# Fitting a nanobody to an Fe/B12 periplasmic-binding domain-containing protein

How does a nanobody hold a surface where greasy side chains sit among exposed negative charges? This site, on an Fe/B12 periplasmic-binding domain-containing protein from Bacteroidota, mixes leucines, valines, prolines and a tyrosine with glutamates. A binder has to cover the nonpolar groups without stranding the polar ones.

Target sequence: MLSEIVSPNPEAPVMVIFGGSPIRRAEVLNLIKSIDADITAYGVLSQEEGLQLLQSLPLVSLVLIGGRYTEDQRFAIKQFIADKLPHTAVTEPGWAYTYNDENIKKDLTKKLAEKMIIRNINNKTK

Starting nanobody: EVQLVESGGGVVQPGGSLRLSCVASRINFRFTMLAWYRQTPGNQRDWLATISISSITHYADSVKGRFTVSRDNAKNTVYLQMNSLRPEDTALYYCRDRHRGYWGQGTLVTVSS

Backbone model:
Amino acid sequence: MLSEIVSPNPEAPVMVIFGGSPIRRAEVLNLIKSIDADITAYGVLSQEEGLQLLQSLPLVSLVLIGGRYTEDQRFAIKQFIADKLPHTAVTEPGWAYTYNDENIKKDLTKKLAEKMIIRNINNKTK
Amino acid sequence: EVQLVESGGGVVQPGGSLRLSCVASRINFRFTMLAWYRQTPGNQRDWLATISISSITHYADSVKGRFTVSRDNAKNTVYLQMNSLRPEDTALYYCRDRHRGYWGQGTLVTVSS
């Protein structure tokens, strides 16, 4: 059920992905790998699994809510984050922006840079 | 509160092997990522190995090829198999909950001729 990318750095920041299918979850995890960020990412396939995981994590930098989650599921996930993980950023492909891999990678890159997990675009020289 | 108990330390000759255990309780072990560290007197704790929720492993260069981390979710246990032990592996060995930061009490490994 759970899939993951694990940083060799035991102190790496954590993100969680609420995926809609095993194939799309794996593809989104591969997009995250392509950013070459020093993070640990967990991919779940249901609201229940994802909320259980979030309850076990004291710090989460970023949550991705996949496009197939309903408005009610999305509201519940965001409410939990607001209540229990108030510093966690959220990205919502297909709801906050058009669902495609380029836009997903762009928003992930932006939010990881805002969290100081990767260098800002302005500081990239190579 | 998370409780981590290491065991399996002891005295062994150079070239020998030991298997350490870390039993976790009061935790949802399914979502637990554990790491092994070691400490010599007067020094910081050094990271050795990490095992993820899905049993993906990473190792420090100093132990890669000699140490193997594994997990048994049915027993809420993580193991550290240590082979080809050297005198410089003598240390107090700890397991740590990666996300919550809790430490075990440690188990002593002594490698001496």

Numbering is sequential along each chain and follows no antibody scheme. All structures here are computed, as is every verdict on whether binding rises, falls or holds; nothing is measured. Each variant is made from, and compared with, the reference, meaning the best design so far.

## Arg98Lys

Only gains in predicted binding are worth keeping. Does Arg98Lys qualify?

Prediction: It doesn't; binding goes down. In CDR3, Arg98 rests on target Pro10 and hydrogen-bonds to the backbone of target Pro10 and Ala12. Lysine keeps the charge but has a shorter reach and fewer donor groups, which may matter here, although the variant has no reliable pose to check.

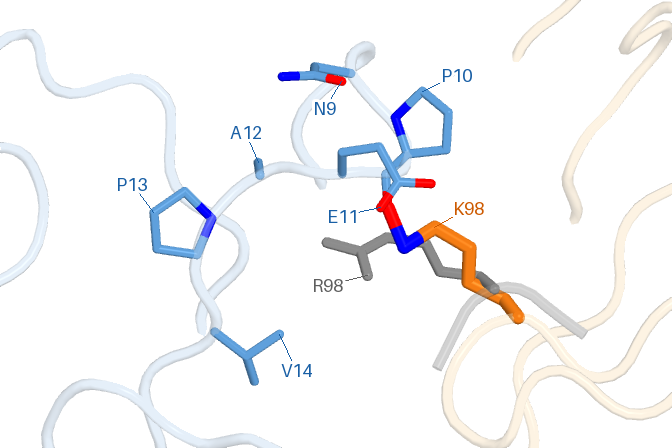
Arg98Lys near target Pro10, Glu11 and Ala12, with the old side chain gray, the new one orange and target residues blue. The close-ups each come from a single predicted structure, whose polar contacts are dashed; the text follows the consensus of the predictions, so the two can differ.

## Ile53Val and Arg96Met

Does the variant with Ile53Val and Arg96Met bind more tightly or more loosely than the reference?

Prediction: More loosely. Ile53 in CDR2 lies against target Leu2 and Tyr42, and Arg96 in CDR3 forms a salt bridge with target Glu11. Valine offers less nonpolar surface and methionine has no charge. Either could be responsible, and the complex is too uncertain to separate them.

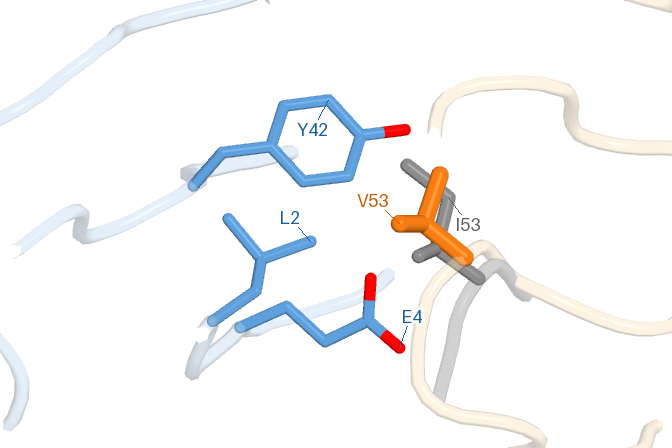
Ile53Val with target Leu2, Glu4 and Tyr42.

## Phe31Asp and Ser54His

Is the combination of Phe31Asp and Ser54His deleterious to binding?

Prediction: Yes, deleterious. Phe31 in CDR1 covers Gln52 and Leu53 on a target helix, while Ser54 in CDR2 hydrogen-bonds to target Glu4 through both backbone and side chain. Aspartate seems a poor partner for leucine, but with two replacements and no settled pose, neither can be singled out.

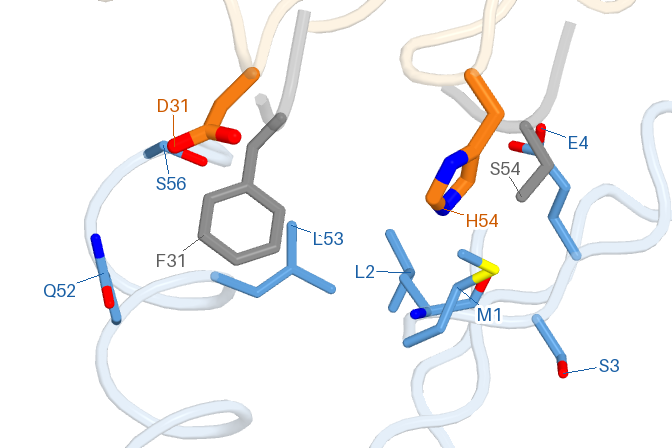
Phe31Asp and Ser54His with target residues including Glu4, Gln52 and Leu53.

## Arg98Gln and His99Tyr

Do Arg98Gln and His99Tyr together qualify as an improvement?

Prediction: They do; binding goes up. Gln98 stays against target Pro10 and trades arginine's bonds to the target backbone for a hydrogen bond with target Glu11. Tyr99 keeps histidine's hydrogen bond to target Tyr42 and its packing on Tyr42 and Leu57, and the larger ring also reaches target Val14.

Elsewhere, binder Thr50 meets target Pro10, while binder Met33 loses its packing on target Val6 and binder Ile53 its backbone bond to target Glu4. Wider nonpolar coverage and a new polar partner plausibly outweigh those losses, though the credit belongs to the pair. Both replacements enter the reference.

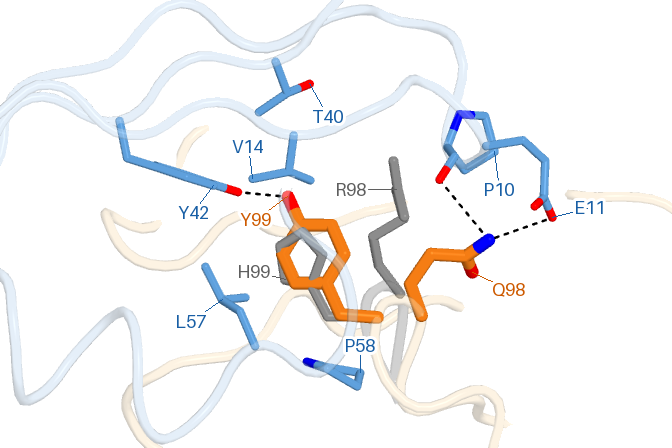
Arg98Gln and His99Tyr with target residues including Pro10, Glu11, Val14, Tyr42 and Leu57.

## His58Trp

Does His58Trp tighten or loosen binding relative to the new reference?

Prediction: It loosens it greatly. His58 in CDR2 sits against Val6 and Pro8 of a target loop. Tryptophan's double ring may be too bulky for that spot, although the variant cannot be placed with confidence.

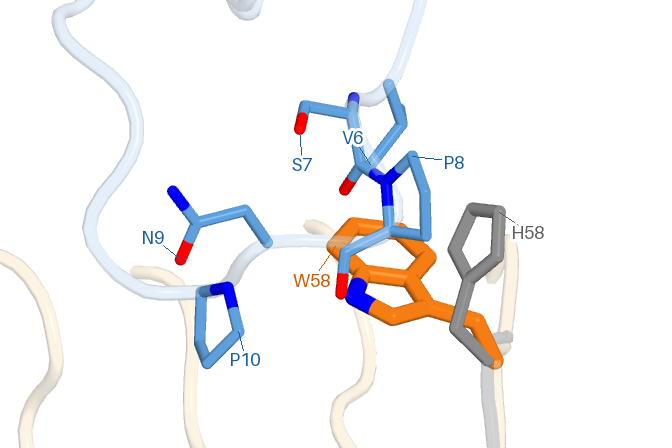
His58Trp, laid onto the earlier design's pose, beside target Val6 through Pro10.

## Thr50Val

Is Thr50Val harmful to binding?

Prediction: Yes, severely. Thr50 in CDR2 touches target Pro10. Valine is nearly the same size and ought to suit a proline ring, so this contact does not explain the loss, and no dependable pose emerges to help.

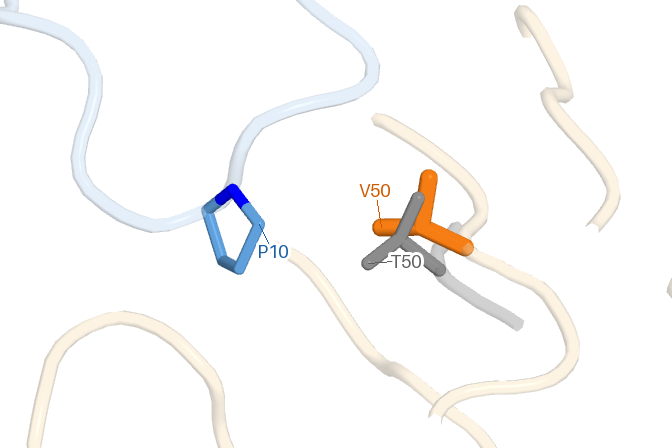
Thr50Val beside target Pro10.

## His58Tyr

Does His58Tyr earn a place by improving binding?

Prediction: It doesn't; binding falls sharply. The binding mode becomes uncertain, as it does with tryptophan. Both rings are larger than histidine's, which suggests limited room against target Val6 and Pro8.

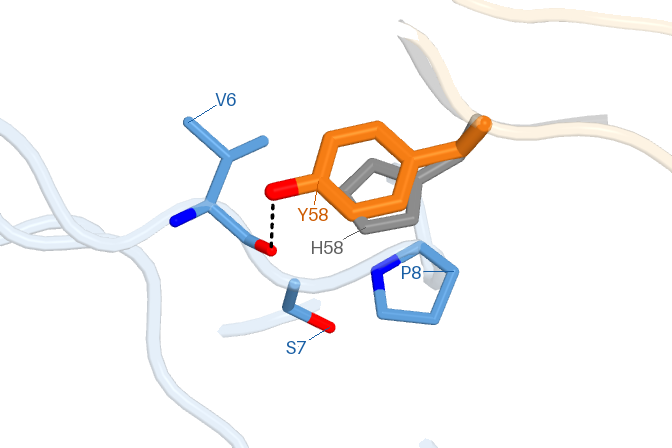
His58Tyr with target Val6, Ser7 and Pro8.

## Ser54Ile

Would the Ser54Ile variant hold the target more tightly or more loosely?

Prediction: Far more loosely. Serine's hydroxyl hydrogen-bonds to target Glu4, which isoleucine's side chain cannot do. A branched hydrocarbon with no polar group probably makes a poor neighbor for that carboxylate, though the model leaves its placement unresolved.

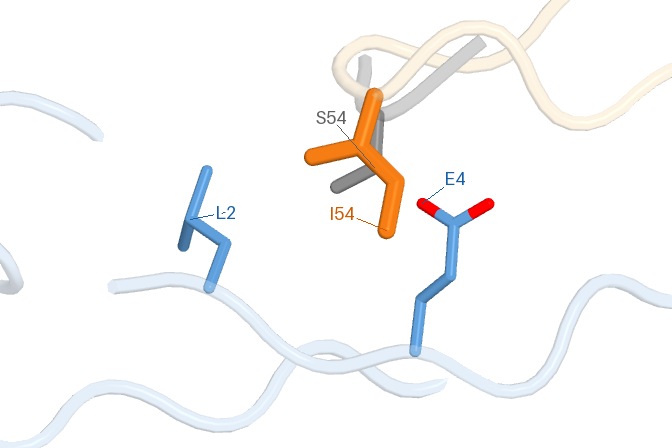
Ser54Ile with target Leu2 and Glu4.

## Phe31Ser

Is Phe31Ser deleterious?

Prediction: Yes, strongly so. In this reference, Phe31 lies on target Gln52 and Leu53, and its backbone hydrogen-bonds to target Ser56. Serine could keep a backbone bond but cannot cover the helix as a ring does. No trustworthy pose remains, so lost packing is an inference, one that also fits the earlier aspartate variant.

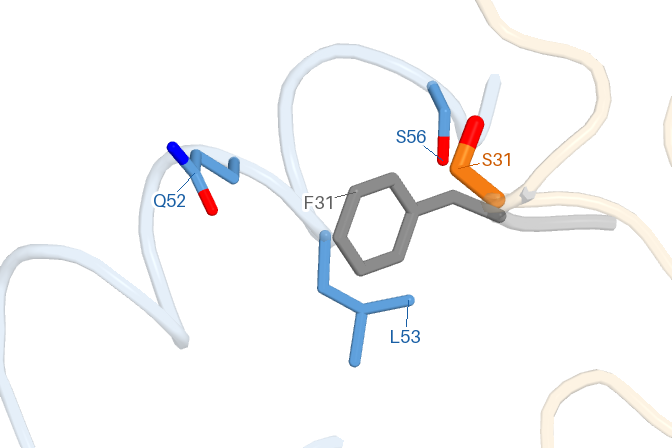
Phe31Ser, laid onto the earlier design's pose, with target Gln52, Leu53 and Ser56.

## Ser52His

If a replacement must raise predicted binding to stay, does Ser52His stay?

Prediction: No; binding drops steeply. Ser52 in CDR2 hydrogen-bonds to target Glu4 while tucked against target Val6. Histidine can donate a hydrogen bond too, but its ring may not fit where the small hydroxyl does. Its own contacts cannot be assigned reliably.

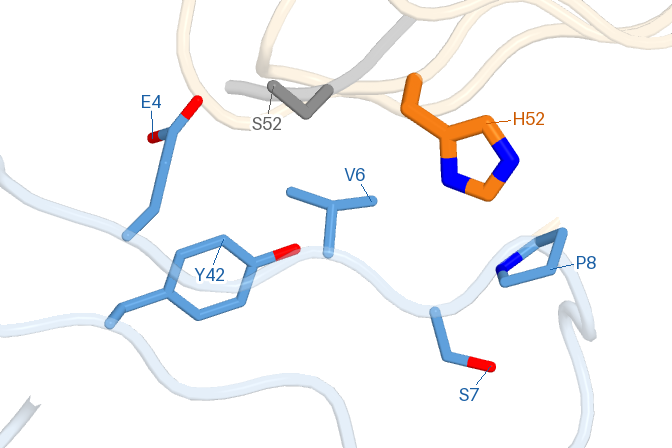
Ser52His with target residues including Glu4, Val6 and Tyr42.

## Arg100Lys

Which way does Arg100Lys move binding, tighter or looser?

Prediction: Much looser. Arg100 in CDR3 leans on target Ser56 and hydrogen-bonds to its backbone. Lysine preserves the charge, so arginine's reach or flat guanidinium group may count for something in this reference, but the variant's pose is too doubtful to tell.

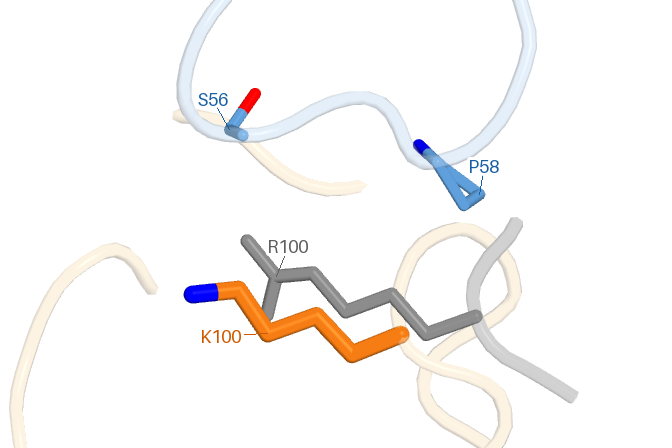
Arg100Lys with target Ser56 and Pro58.

## Ser54Asn and His58Trp

Does pairing Ser54Asn with His58Trp damage binding?

Prediction: Yes, badly. The pair alters both serine's contact with target Glu4 and histidine's with target Val6 and Pro8, leaving no convincing complex. His58Trp already causes a large predicted loss alone, so this shows only that asparagine does not rescue it.

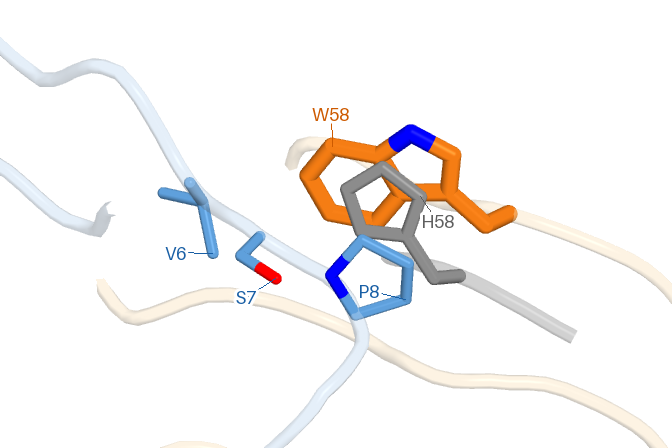
His58Trp with target Val6, Ser7 and Pro8.

## Ile56Arg

Does Ile56Arg count as a gain in binding?

Prediction: It doesn't; binding goes far down. Binder Ile56, in CDR2, rests on target Glu4 and Val6. Arginine could in principle pair with the glutamate, but no well-defined pose supports that. Losing a compact nonpolar side chain over the valine may matter more.

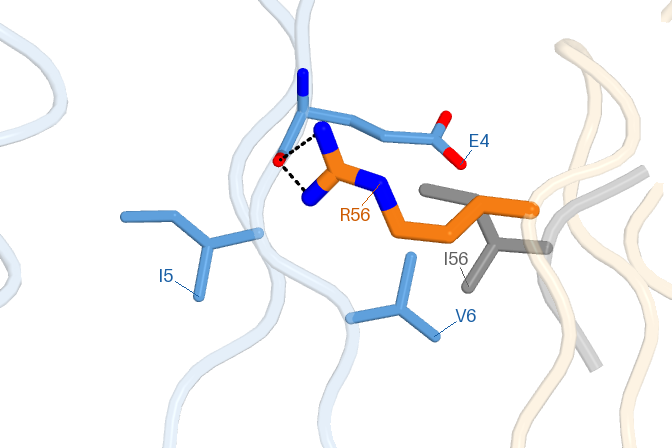
Ile56Arg with target Glu4, Ile5 and Val6.

## Thr50Asn

Is the Thr50Asn variant a tighter or a looser binder than the reference?

Prediction: A far looser one. Asparagine brings an amide to threonine's place beside target Pro10, and the docking becomes uncertain. Since nonpolar valine also fares poorly, threonine's particular combination of shape and hydroxyl may matter, perhaps within the nanobody itself.

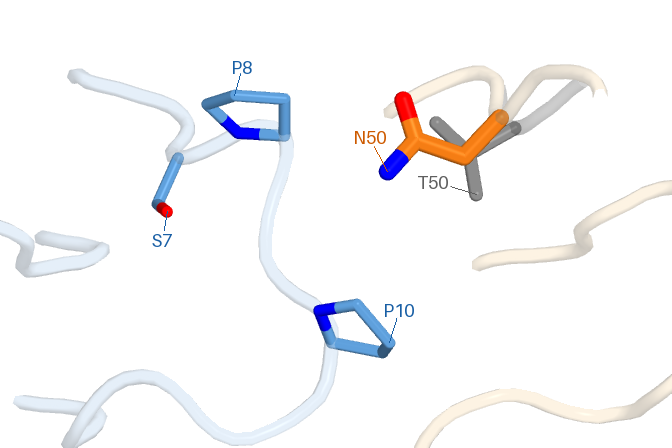
Thr50Asn with target Ser7, Pro8 and Pro10.

## Ser54Asn

Is Ser54Asn deleterious on its own?

Prediction: Yes, very. Asparagine can donate hydrogen bonds, yet it yields no credible arrangement to replace serine's bonds with target Glu4. Polarity alone seems insufficient here; the donor presumably has to land in a suitable place.

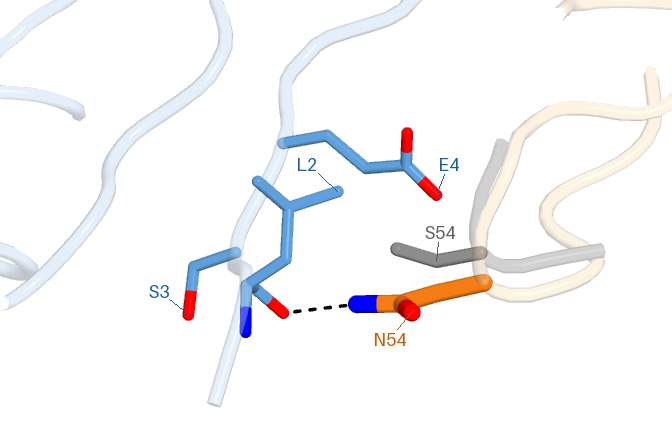
Ser54Asn with target Leu2, Ser3 and Glu4.

## Ile56Val and Arg100Pro

Do Ile56Val and Arg100Pro make the cut as an improvement?

Prediction: They don't; binding declines heavily. Valine shortens the side chain lying on target Glu4 and Val6. Proline removes the donor to the backbone of target Ser56 and constrains CDR3. With the pose in doubt, the loss could come from either or both.

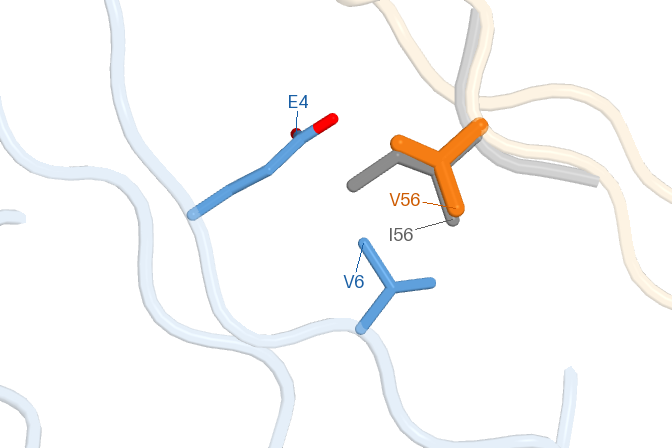
Ile56Val, laid onto the earlier design's pose, with target Glu4 and Val6.

## Ile56Pro

Does Ile56Pro leave binding tighter or looser?

Prediction: Looser by a wide margin. Proline is nonpolar, but it lacks isoleucine's reach toward target Glu4 and Val6 and may distort CDR2. None of the three variants at this position docks convincingly, which is consistent with isoleucine's shape being important.

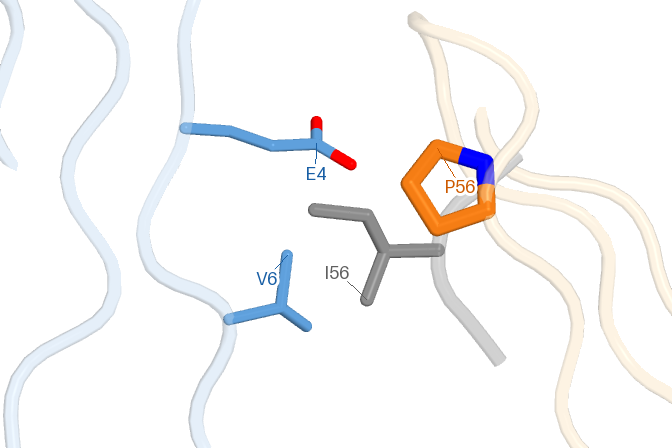
Ile56Pro with target Glu4 and Val6.

## Met33Leu

Is Met33Leu deleterious to binding?

Prediction: No; it is highly advantageous. Met33 in CDR1 only grazes target Val6, Pro10 and Tyr42, whereas Leu33 packs against Pro10. A branched, less flexible side chain probably makes a firmer seat for the proline ring. Binder Ile53 also regains its backbone bond to target Glu4, while binder Arg100 loses its contacts with target Ser56, so those are evidently dispensable in this setting. Leu33 joins the reference.

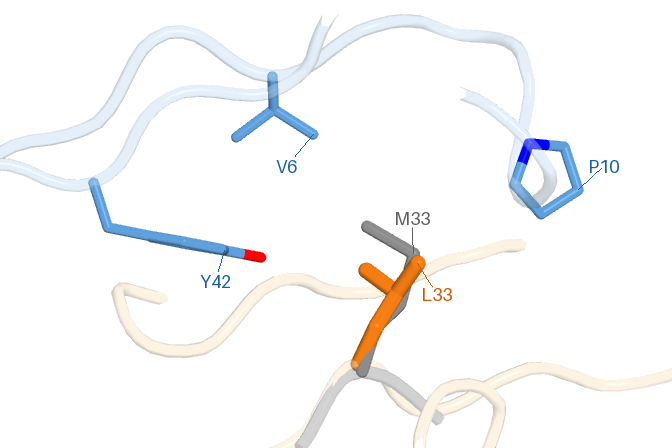
Met33Leu with target Val6, Pro10 and Tyr42.

## Ser54Arg

Does Ser54Arg meet the bar of better predicted binding?

Prediction: It does; binding goes up. Arg54 gives up serine's side-chain bond to target Glu4 but keeps the backbone bond and the packing there. It also lies along target Met1 and hydrogen-bonds to the backbone of target Leu2. Binder Phe31 gains contact with that leucine, and the backbone bond from binder Ile53 to target Glu4 disappears again.

No salt bridge is modelled for Arg54, so the benefit probably comes from reaching the target's N-terminus with a long, donor-tipped side chain. Histidine, isoleucine and asparagine are all shorter, though they were also tried without Leu33. Arg54 is kept.

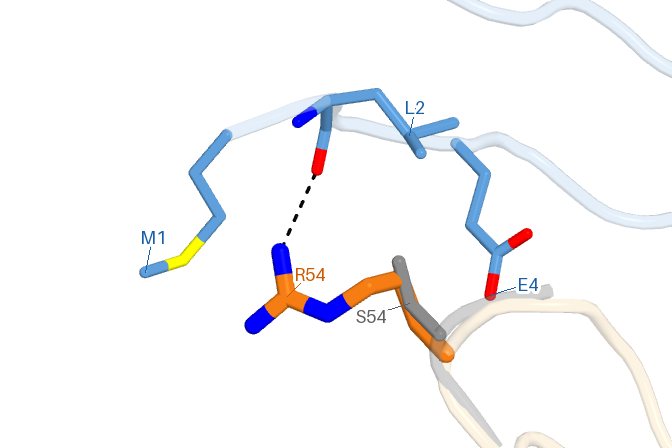
Ser54Arg with target Met1, Leu2 and Glu4.

## What this target wants from a binder

The best design overall carries Met33Leu, Ser54Arg, Arg98Gln and His99Tyr. Its interface is modelled with confidence, and it is predicted to bind far better than the starting nanobody.

Final nanobody: EVQLVESGGGVVQPGGSLRLSCVASRINFRFTLLAWYRQTPGNQRDWLATISIRSITHYADSVKGRFTVSRDNAKNTVYLQMNSLRPEDTALYYCRDQYRGYWGQGTLVTVSS

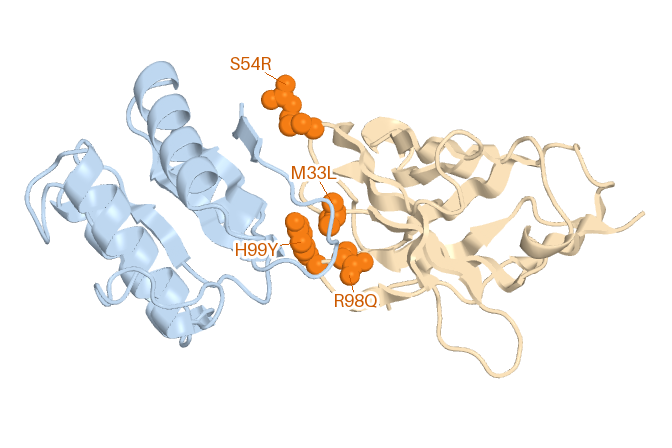
The whole final complex, with the target pale blue, the binder pale orange and side chains that differ from the start as orange spheres.

The predictions favor well-fitted cover for the target's nonpolar groups. Binder Leu33 and framework Trp47 meet target Pro10, and binder Ile56 and His58 cover target Val6. An aromatic ring at binder position 31 spans target Leu2, Gln52 and Leu53, with binder Ile53 on target Leu2 and Tyr42. Binder Tyr99 hydrogen-bonds to that tyrosine and reaches target Val14 and Leu57.

They also favor well-placed partners for both glutamates. Target Glu4 takes hydrogen bonds from the binder's small Ser52 and from the backbone of binder Arg54, whose long side chain extends to the N-terminus. Target Glu11 pairs with binder Arg96 and Gln98.

On the binder, the predictions argue against larger rings at 58, histidine at 52, a small polar residue at 31, isoleucine or asparagine at 54, and arginine or proline at 56. Even mild-looking replacements, such as Thr50Val or lysine for arginine at 98 or 100, lower predicted binding in the designs where they are tried. These variants all lack a secure pose, so the warnings are firmer than the explanations for them.